Engineer: Which surface of the target does this minibinder cover? The target is a methylated-DNA--protein-cysteine methyltransferase from Paenibacillaceae.

Target sequence: MTQTMPVSIRWAQIDVEPGPLLIAASPSGLCYVGSPGASYEELERGLKRAFPGGVALDNDEDAMAQYAAQVFAYLKGEQGEFTLSLDLMGTPFQRKVWQALLDIPYGQTSSYSEIAQRIGRPDAVRAVGTAIGANPVLIGIPCHRVIGKNGALTGYRGGLEMKRHLLELERRVPSNGEIR

Starting binder: MSFEEAEKRLEEFRESVPEYGKIYPIELLVVDEDGNEYLIVAVAWKNKKGERRLFYEIFLLRRHR

Predicted complex (target, then binder):
Amino acid sequence: MTQTMPVSIRWAQIDVEPGPLLIAASPSGLCYVGSPGASYEELERGLKRAFPGGVALDNDEDAMAQYAAQVFAYLKGEQGEFTLSLDLMGTPFQRKVWQALLDIPYGQTSSYSEIAQRIGRPDAVRAVGTAIGANPVLIGIPCHRVIGKNGALTGYRGGLEMKRHLLELERRVPSNGEIR
Amino acid sequence: MSFEEAEKRLEEFRESVPEYGKIYPIELLVVDEDGNEYLIVAVAWKNKKGERRLFYEIFLLRRHR
């Protein structure tokens, strides 16, 4: 029998296009940004996987408003990088991959092979792809910036249309607000 | 719009929030007296106590028109 206290997680829904987003934060920071239209059940499964000692979920728009504003600002192209704290729960390998994604500059892309090289595991391209697909914080961890060698859009947890949208937005609006 | 007009629009937006359970976003384009362009990104919601709340951030836009 576990005796540990579950992690207190606040969550909210943001009414945005192309579909509502569920976001959640632990006391340490934003820990979940779901796919457009994703269900509460998907959020719950993701958080229980991330926090295996248990979670206590509370729908709390007051607590989430600051995160909601930054997610929305990013979607409108006003903010190239999040300034929010992120609470990234994953294996050491997953965190290494996600940190490498965070290092991809706004408006640029990398290949899966390049990410594998950057983390010192050029032999692990498939495992890198799996870790990218397991990204719990869409937008905040820029997995949409990883594309195939020939520029083809590949799998993305938020859907291919969302990935195309985010890449197009980033091409038009530099992270520092300069016009190209 | 001016910042004065934007303040009025934000209060109207806050008051227009229809239901619990969602955070509603809006963007406003603002130009100051010097011609600088800003974007206000705001969110409004009705919390569990029924209070209408508002939070916003202001971003300086680069000229890219």

Analyst: The binder lays three strands across an alanine-rich target helix flanked by charged residues, and its first strand pairs with a target strand. All structures and binding changes here are computed rather than measured, and reflect how a structure prediction model rates each variant's interface. Each design is compared with the template, the best design so far.

Engineer: What does K22H do to the starting binder?

Analyst: Predicted affinity is about the same, so K22 stays. This loop lysine rests against target Q13, while histidine hydrogen-bonds to target Q13 and D15. The new bonds may only repay the cost of taking polar groups out of water.

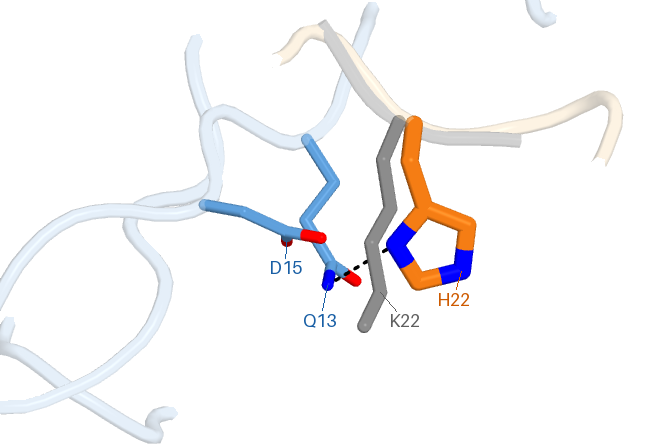
K22H beside target Q13 and D15, with the old side chain gray, the new one orange and target residues blue. Dashes in these pictures mark polar contacts in a single prediction; the text counts only contacts that most of the models share.

Engineer: And I23F, next door?

Analyst: It is expected to be a much weaker binder. I23, on the first strand, nestles among target A12, E61, M64 and A68, and its backbone hydrogen-bonds with those of target Q13 and D15. The variant has no reliable placement, but the ring is plausibly too bulky for that niche.

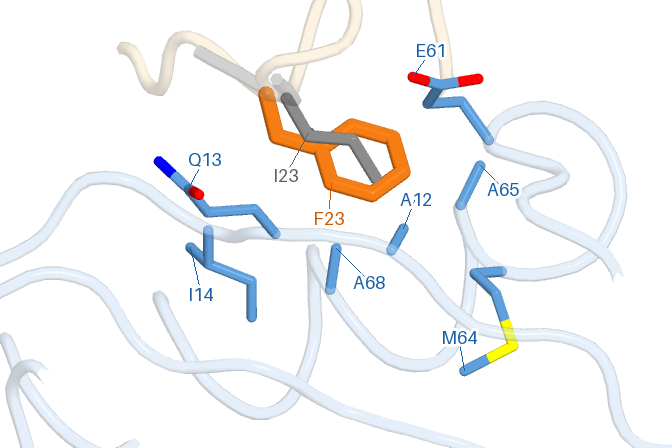
I23F among target A12, E61, M64 and A68.

Engineer: How does L39A fare?

Analyst: Predicted affinity decreases sharply. L39, on the second strand, leans on target E78. Alanine removes most of that side chain, but the modelled complex is too uncertain to show why that matters here.

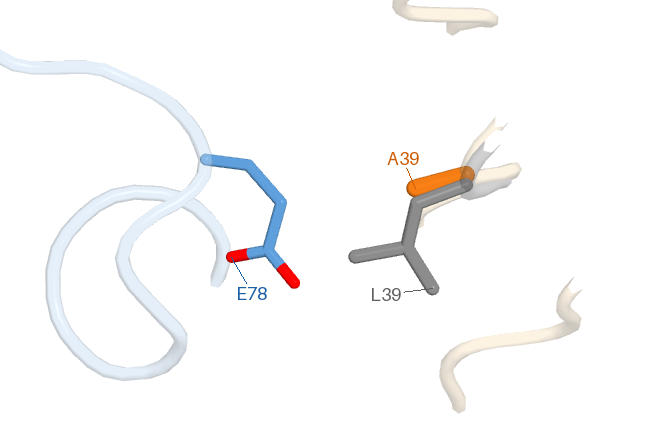
L39A near target E78, overlaid on the template's pose.

Engineer: What about W45H+R62Q+R63V?

Analyst: Predicted binding hardly moves, and the template stays. W45, on the second strand, covers target E61, D62 and A65 and hydrogen-bonds to D62. Histidine gives up A65 but keeps the other partners and still bonds to D62, so a smaller polar ring seems adequate. Binder R62 only grazes target E178, and neither Q62 nor either residue at binder position 63 holds a lasting contact.

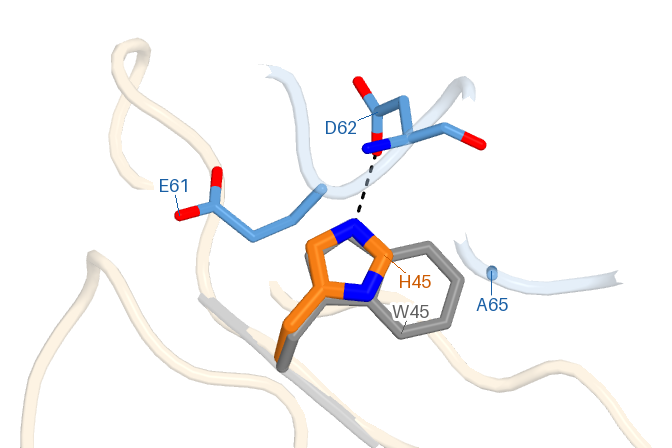
W45H beside target E61, D62 and A65.

Engineer: What happens with F55Y?

Analyst: It is predicted to boost binding, and this design becomes the template. Both rings lie against target Q66 and A69 from the third strand, so the contacts don't explain the gain. The hydroxyl may suit a partly exposed spot beside a glutamine.

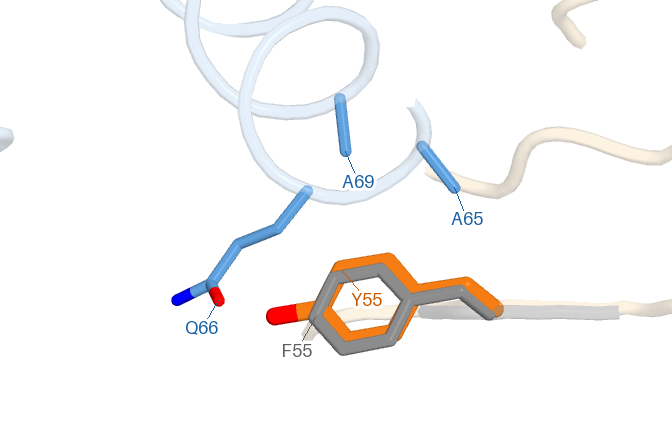
F55Y beside target A65, Q66 and A69.

Engineer: And E33D+L60R+H64R?

Analyst: Predicted affinity is essentially unchanged, so none is kept. These loop and third-strand positions have no stable hold on the target before or after. Binder G21 loses its backbone hydrogen bond to target E61, at no evident net cost.

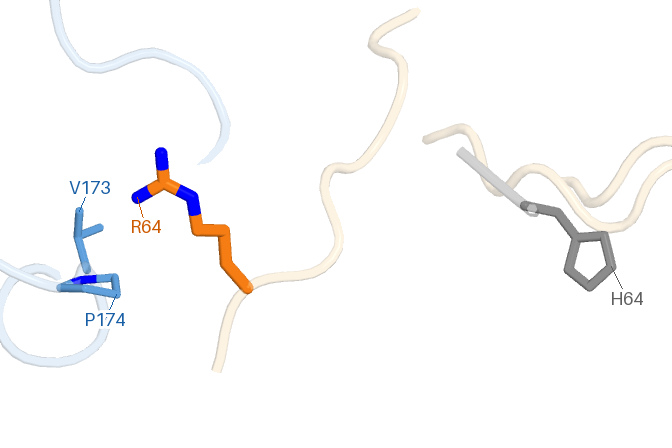
H64R with target V173 and P174, the old binder overlaid on the new pose.

Engineer: What does I23P do?

Analyst: It is predicted to diminish binding greatly, and no dependable arrangement emerges. Proline lacks the backbone NH used in strand pairing, so it probably disrupts the bonding to target Q13 and D15, as well as losing isoleucine's fit against the helix.

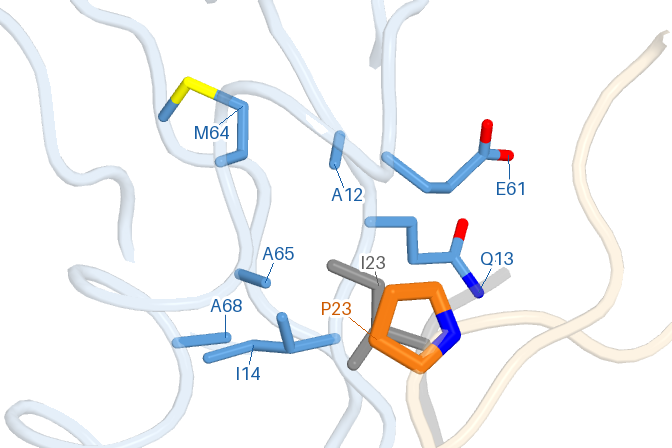
I23P among target A12, Q13, M64 and A68.

Engineer: How about F59Y?

Analyst: Predicted affinity increases, and Y59 joins Y55 in the template. On the third strand, phenylalanine touches target A73 and E78. Tyrosine keeps only A73, while binder E57 gains a hydrogen bond to target Q70. The benefit may therefore be indirect, through a small shift of the strand.

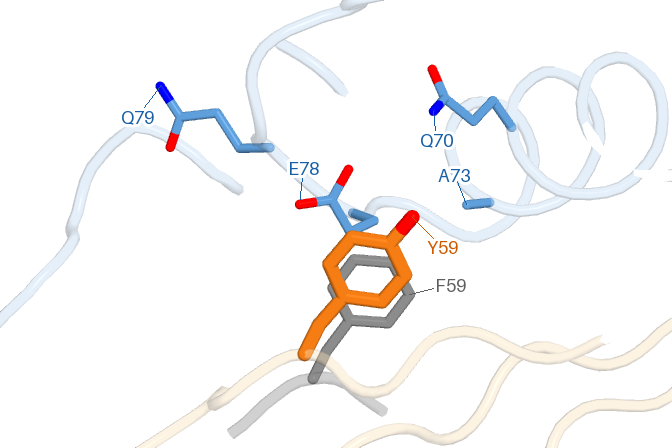
F59Y with target Q70, A73, E78 and Q79.

Engineer: What comes of E27S?

Analyst: It is expected to bind about equally well, and is not adopted. E27, on the first strand, forms a salt bridge with target K76, whereas serine merely brushes target F72 and K76. The bond from binder E57 to target Q70 also goes, suggesting that neither polar link is essential.

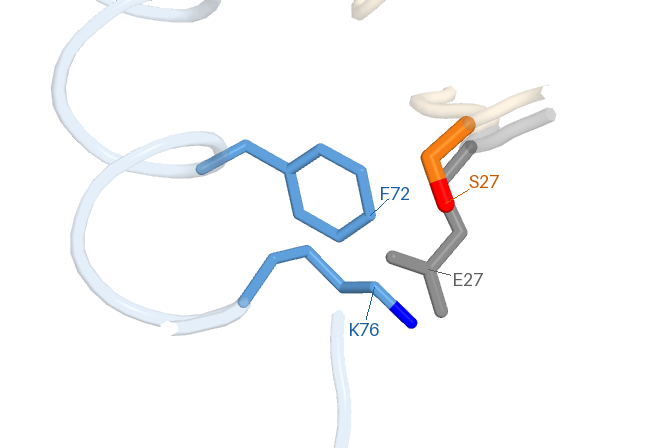
E27S beside target F72 and K76.

Engineer: And E27S+L29R+L39A?

Analyst: This design is expected to be a far weaker binder. In the template, E27 pairs with target K76, while neither L29 nor L39 steadily touches the target. The variant cannot be placed with confidence. Losing two leucines from neighbouring strands might unsettle the binder's own sheet, but no single substitution can be blamed.

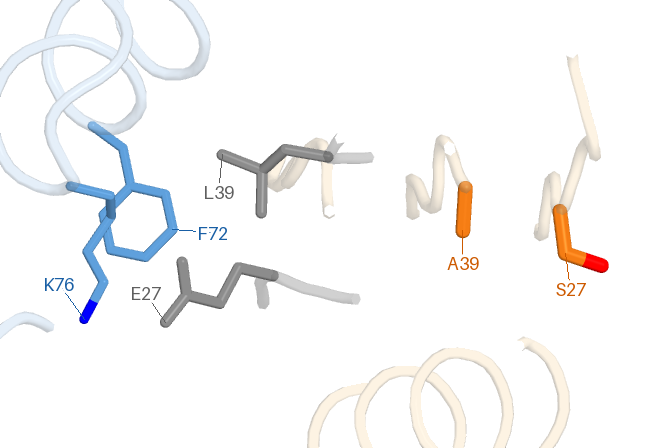
E27S and L39A near target F72 and K76, overlaid on the template's pose.

Engineer: What about R14K+P25L+E57K?

Analyst: Predicted affinity decreases steeply. P25, on the first strand, fits against target I14, D15, V16 and F72, and leucine loses V16, although binder I23 picks up target I14. E57K removes the hydrogen bond to target Q70, while position 14 in the binder's helix stays off the interface. Since the Q70 bond appears dispensable, P25L is a reasonable suspect, but the charge reversal could also matter.

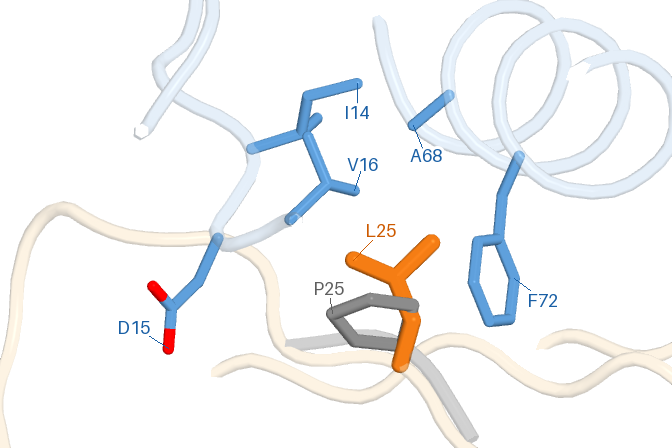
P25L among target I14, D15, V16 and F72.

Engineer: And Y20P+E27S+L39A?

Analyst: It is expected to be a stronger binder, and all three substitutions enter the template. S27 trades the salt bridge with target K76 for a hydrogen bond to target E78, and binder A39, V41 and L61 also close around that glutamate. Binder K48 gains contact with target N59, while the links from binder G21, V41 and E57 to target E61, F72 and Q70, respectively, disappear.

P20, like the tyrosine it replaces, makes no lasting contact, though it may stiffen its loop. The credit belongs to the combination, and the effect of L39A evidently depends on the surrounding sequence.

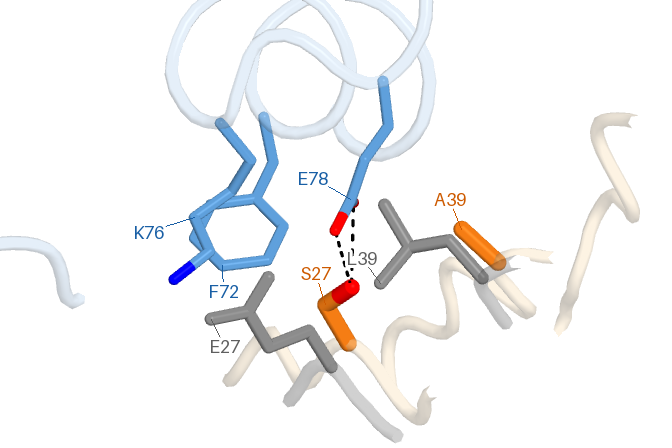
E27S and L39A with target F72, K76 and E78.

Engineer: What does E57N do on that template?

Analyst: Predicted affinity holds level, and E57 stays. The glutamate only skims target Q66 and Q70, and asparagine only skims target A69, so this third-strand position seems to contribute little here.

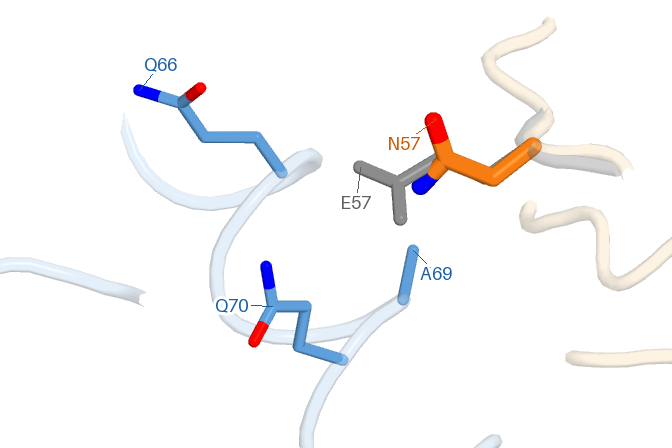
E57N near target Q66, A69 and Q70.

Engineer: How does W45Y compare?

Analyst: It is predicted to leave binding much as it is, so W45 remains. Tyrosine covers the same target E61, D62 and A65 and keeps the hydrogen bond to D62, though a few contacts elsewhere loosen. As with histidine, a ring bearing a hydrogen-bond donor appears sufficient.

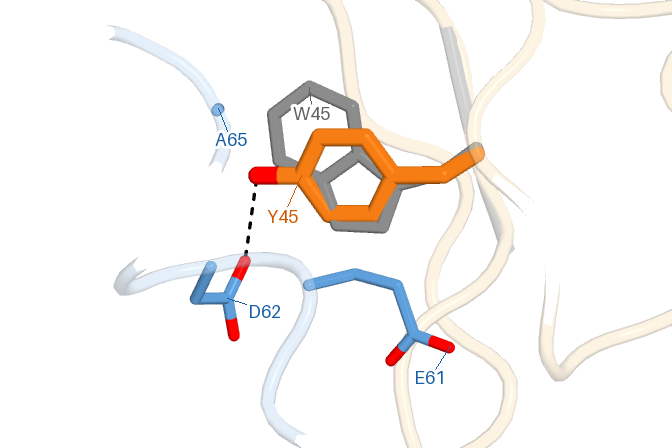
W45Y beside target E61, D62 and A65.

Engineer: What about I23H+Y24N+S27N?

Analyst: Together they are predicted to diminish binding. H23 preserves the strand pairing and bonds to the backbone of target E61, but exchanges target A12 for I14. N24 scarcely reaches target D15, on which Y24 rests. N27 keeps the bond to target E78 and adds contact with target F72 and K76. Burying a polar ring at binder position 23, or losing the ring at 24, may outweigh the added contacts, but the effects aren't separated.

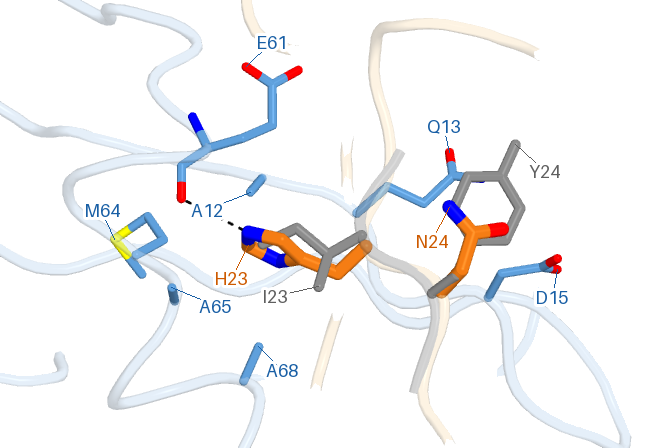
I23H and Y24N with target A12, D15, E61, M64 and A68.

Engineer: And W45K?

Analyst: Predicted affinity decreases greatly, with no trustworthy placement of the binder. Lysine might look well matched to target E61 and D62, but the tolerated residues here are all aromatic. A flexible, charged chain probably cannot replace their flat packing surface.

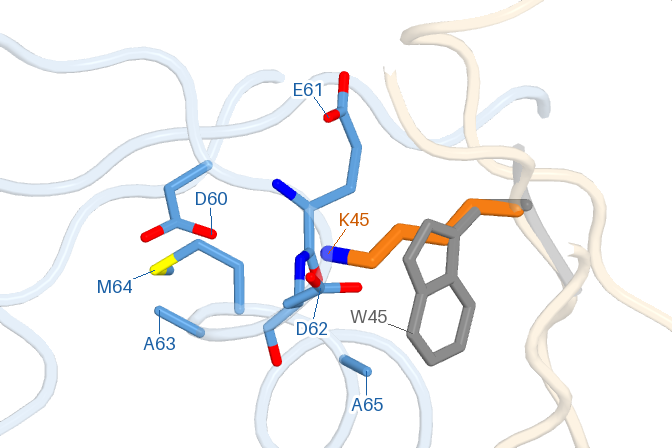
W45K near target E61, D62 and A65, overlaid on the template's pose.

Engineer: Which design ranks highest overall?

Analyst: The one carrying Y20P+E27S+L39A+F55Y+F59Y, which is expected to be a much stronger binder than the start and has a confidently modelled interface.

Its sequence: MSFEEAEKRLEEFRESVPEPGKIYPISLLVVDEDGNEYAIVAVAWKNKKGERRLYYEIYLLRRHR

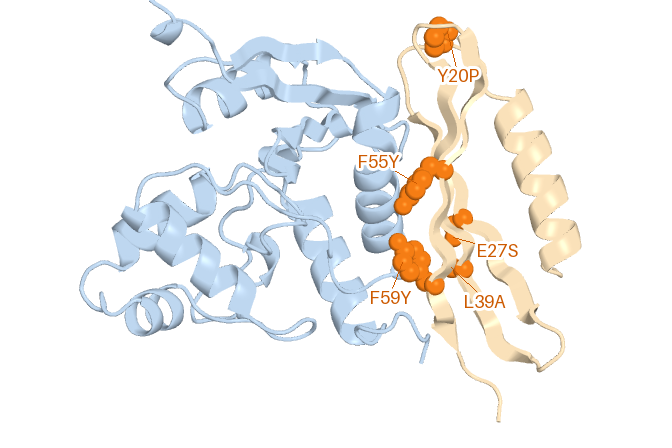
The whole final complex, with the target pale blue, the binder pale orange and side chains that differ from the start as orange spheres.

Engineer: So what does this target want from a binder?

Analyst: The predictions favor a first strand that pairs with target Q13 and D15, with isoleucine at binder position 23 reaching toward target M64 and A68. Binder Y24 and P25 look worth keeping, though that evidence comes from combined substitutions. Binder V41 and V43 cover the helix's alanines, and N47 and R53 engage target D62, but none of these four is varied.

At binder position 45, they favor an aromatic ring that can hydrogen-bond to target D62. Tyrosine is preferred over phenylalanine at 55 and 59: in the final model, Y55 bonds to target Q66, and Y59 lies against target A73, E78 and Q79. Small residues at binder 27 and 39 suit target E78, but show a gain only together with P20.

The things to avoid are phenylalanine or proline at binder position 23, possibly histidine there too, lysine at 45, and L39A on its own. Overall, the predictions reward side chains that fit this surface more consistently than they reward extra hydrogen bonds or opposite charges.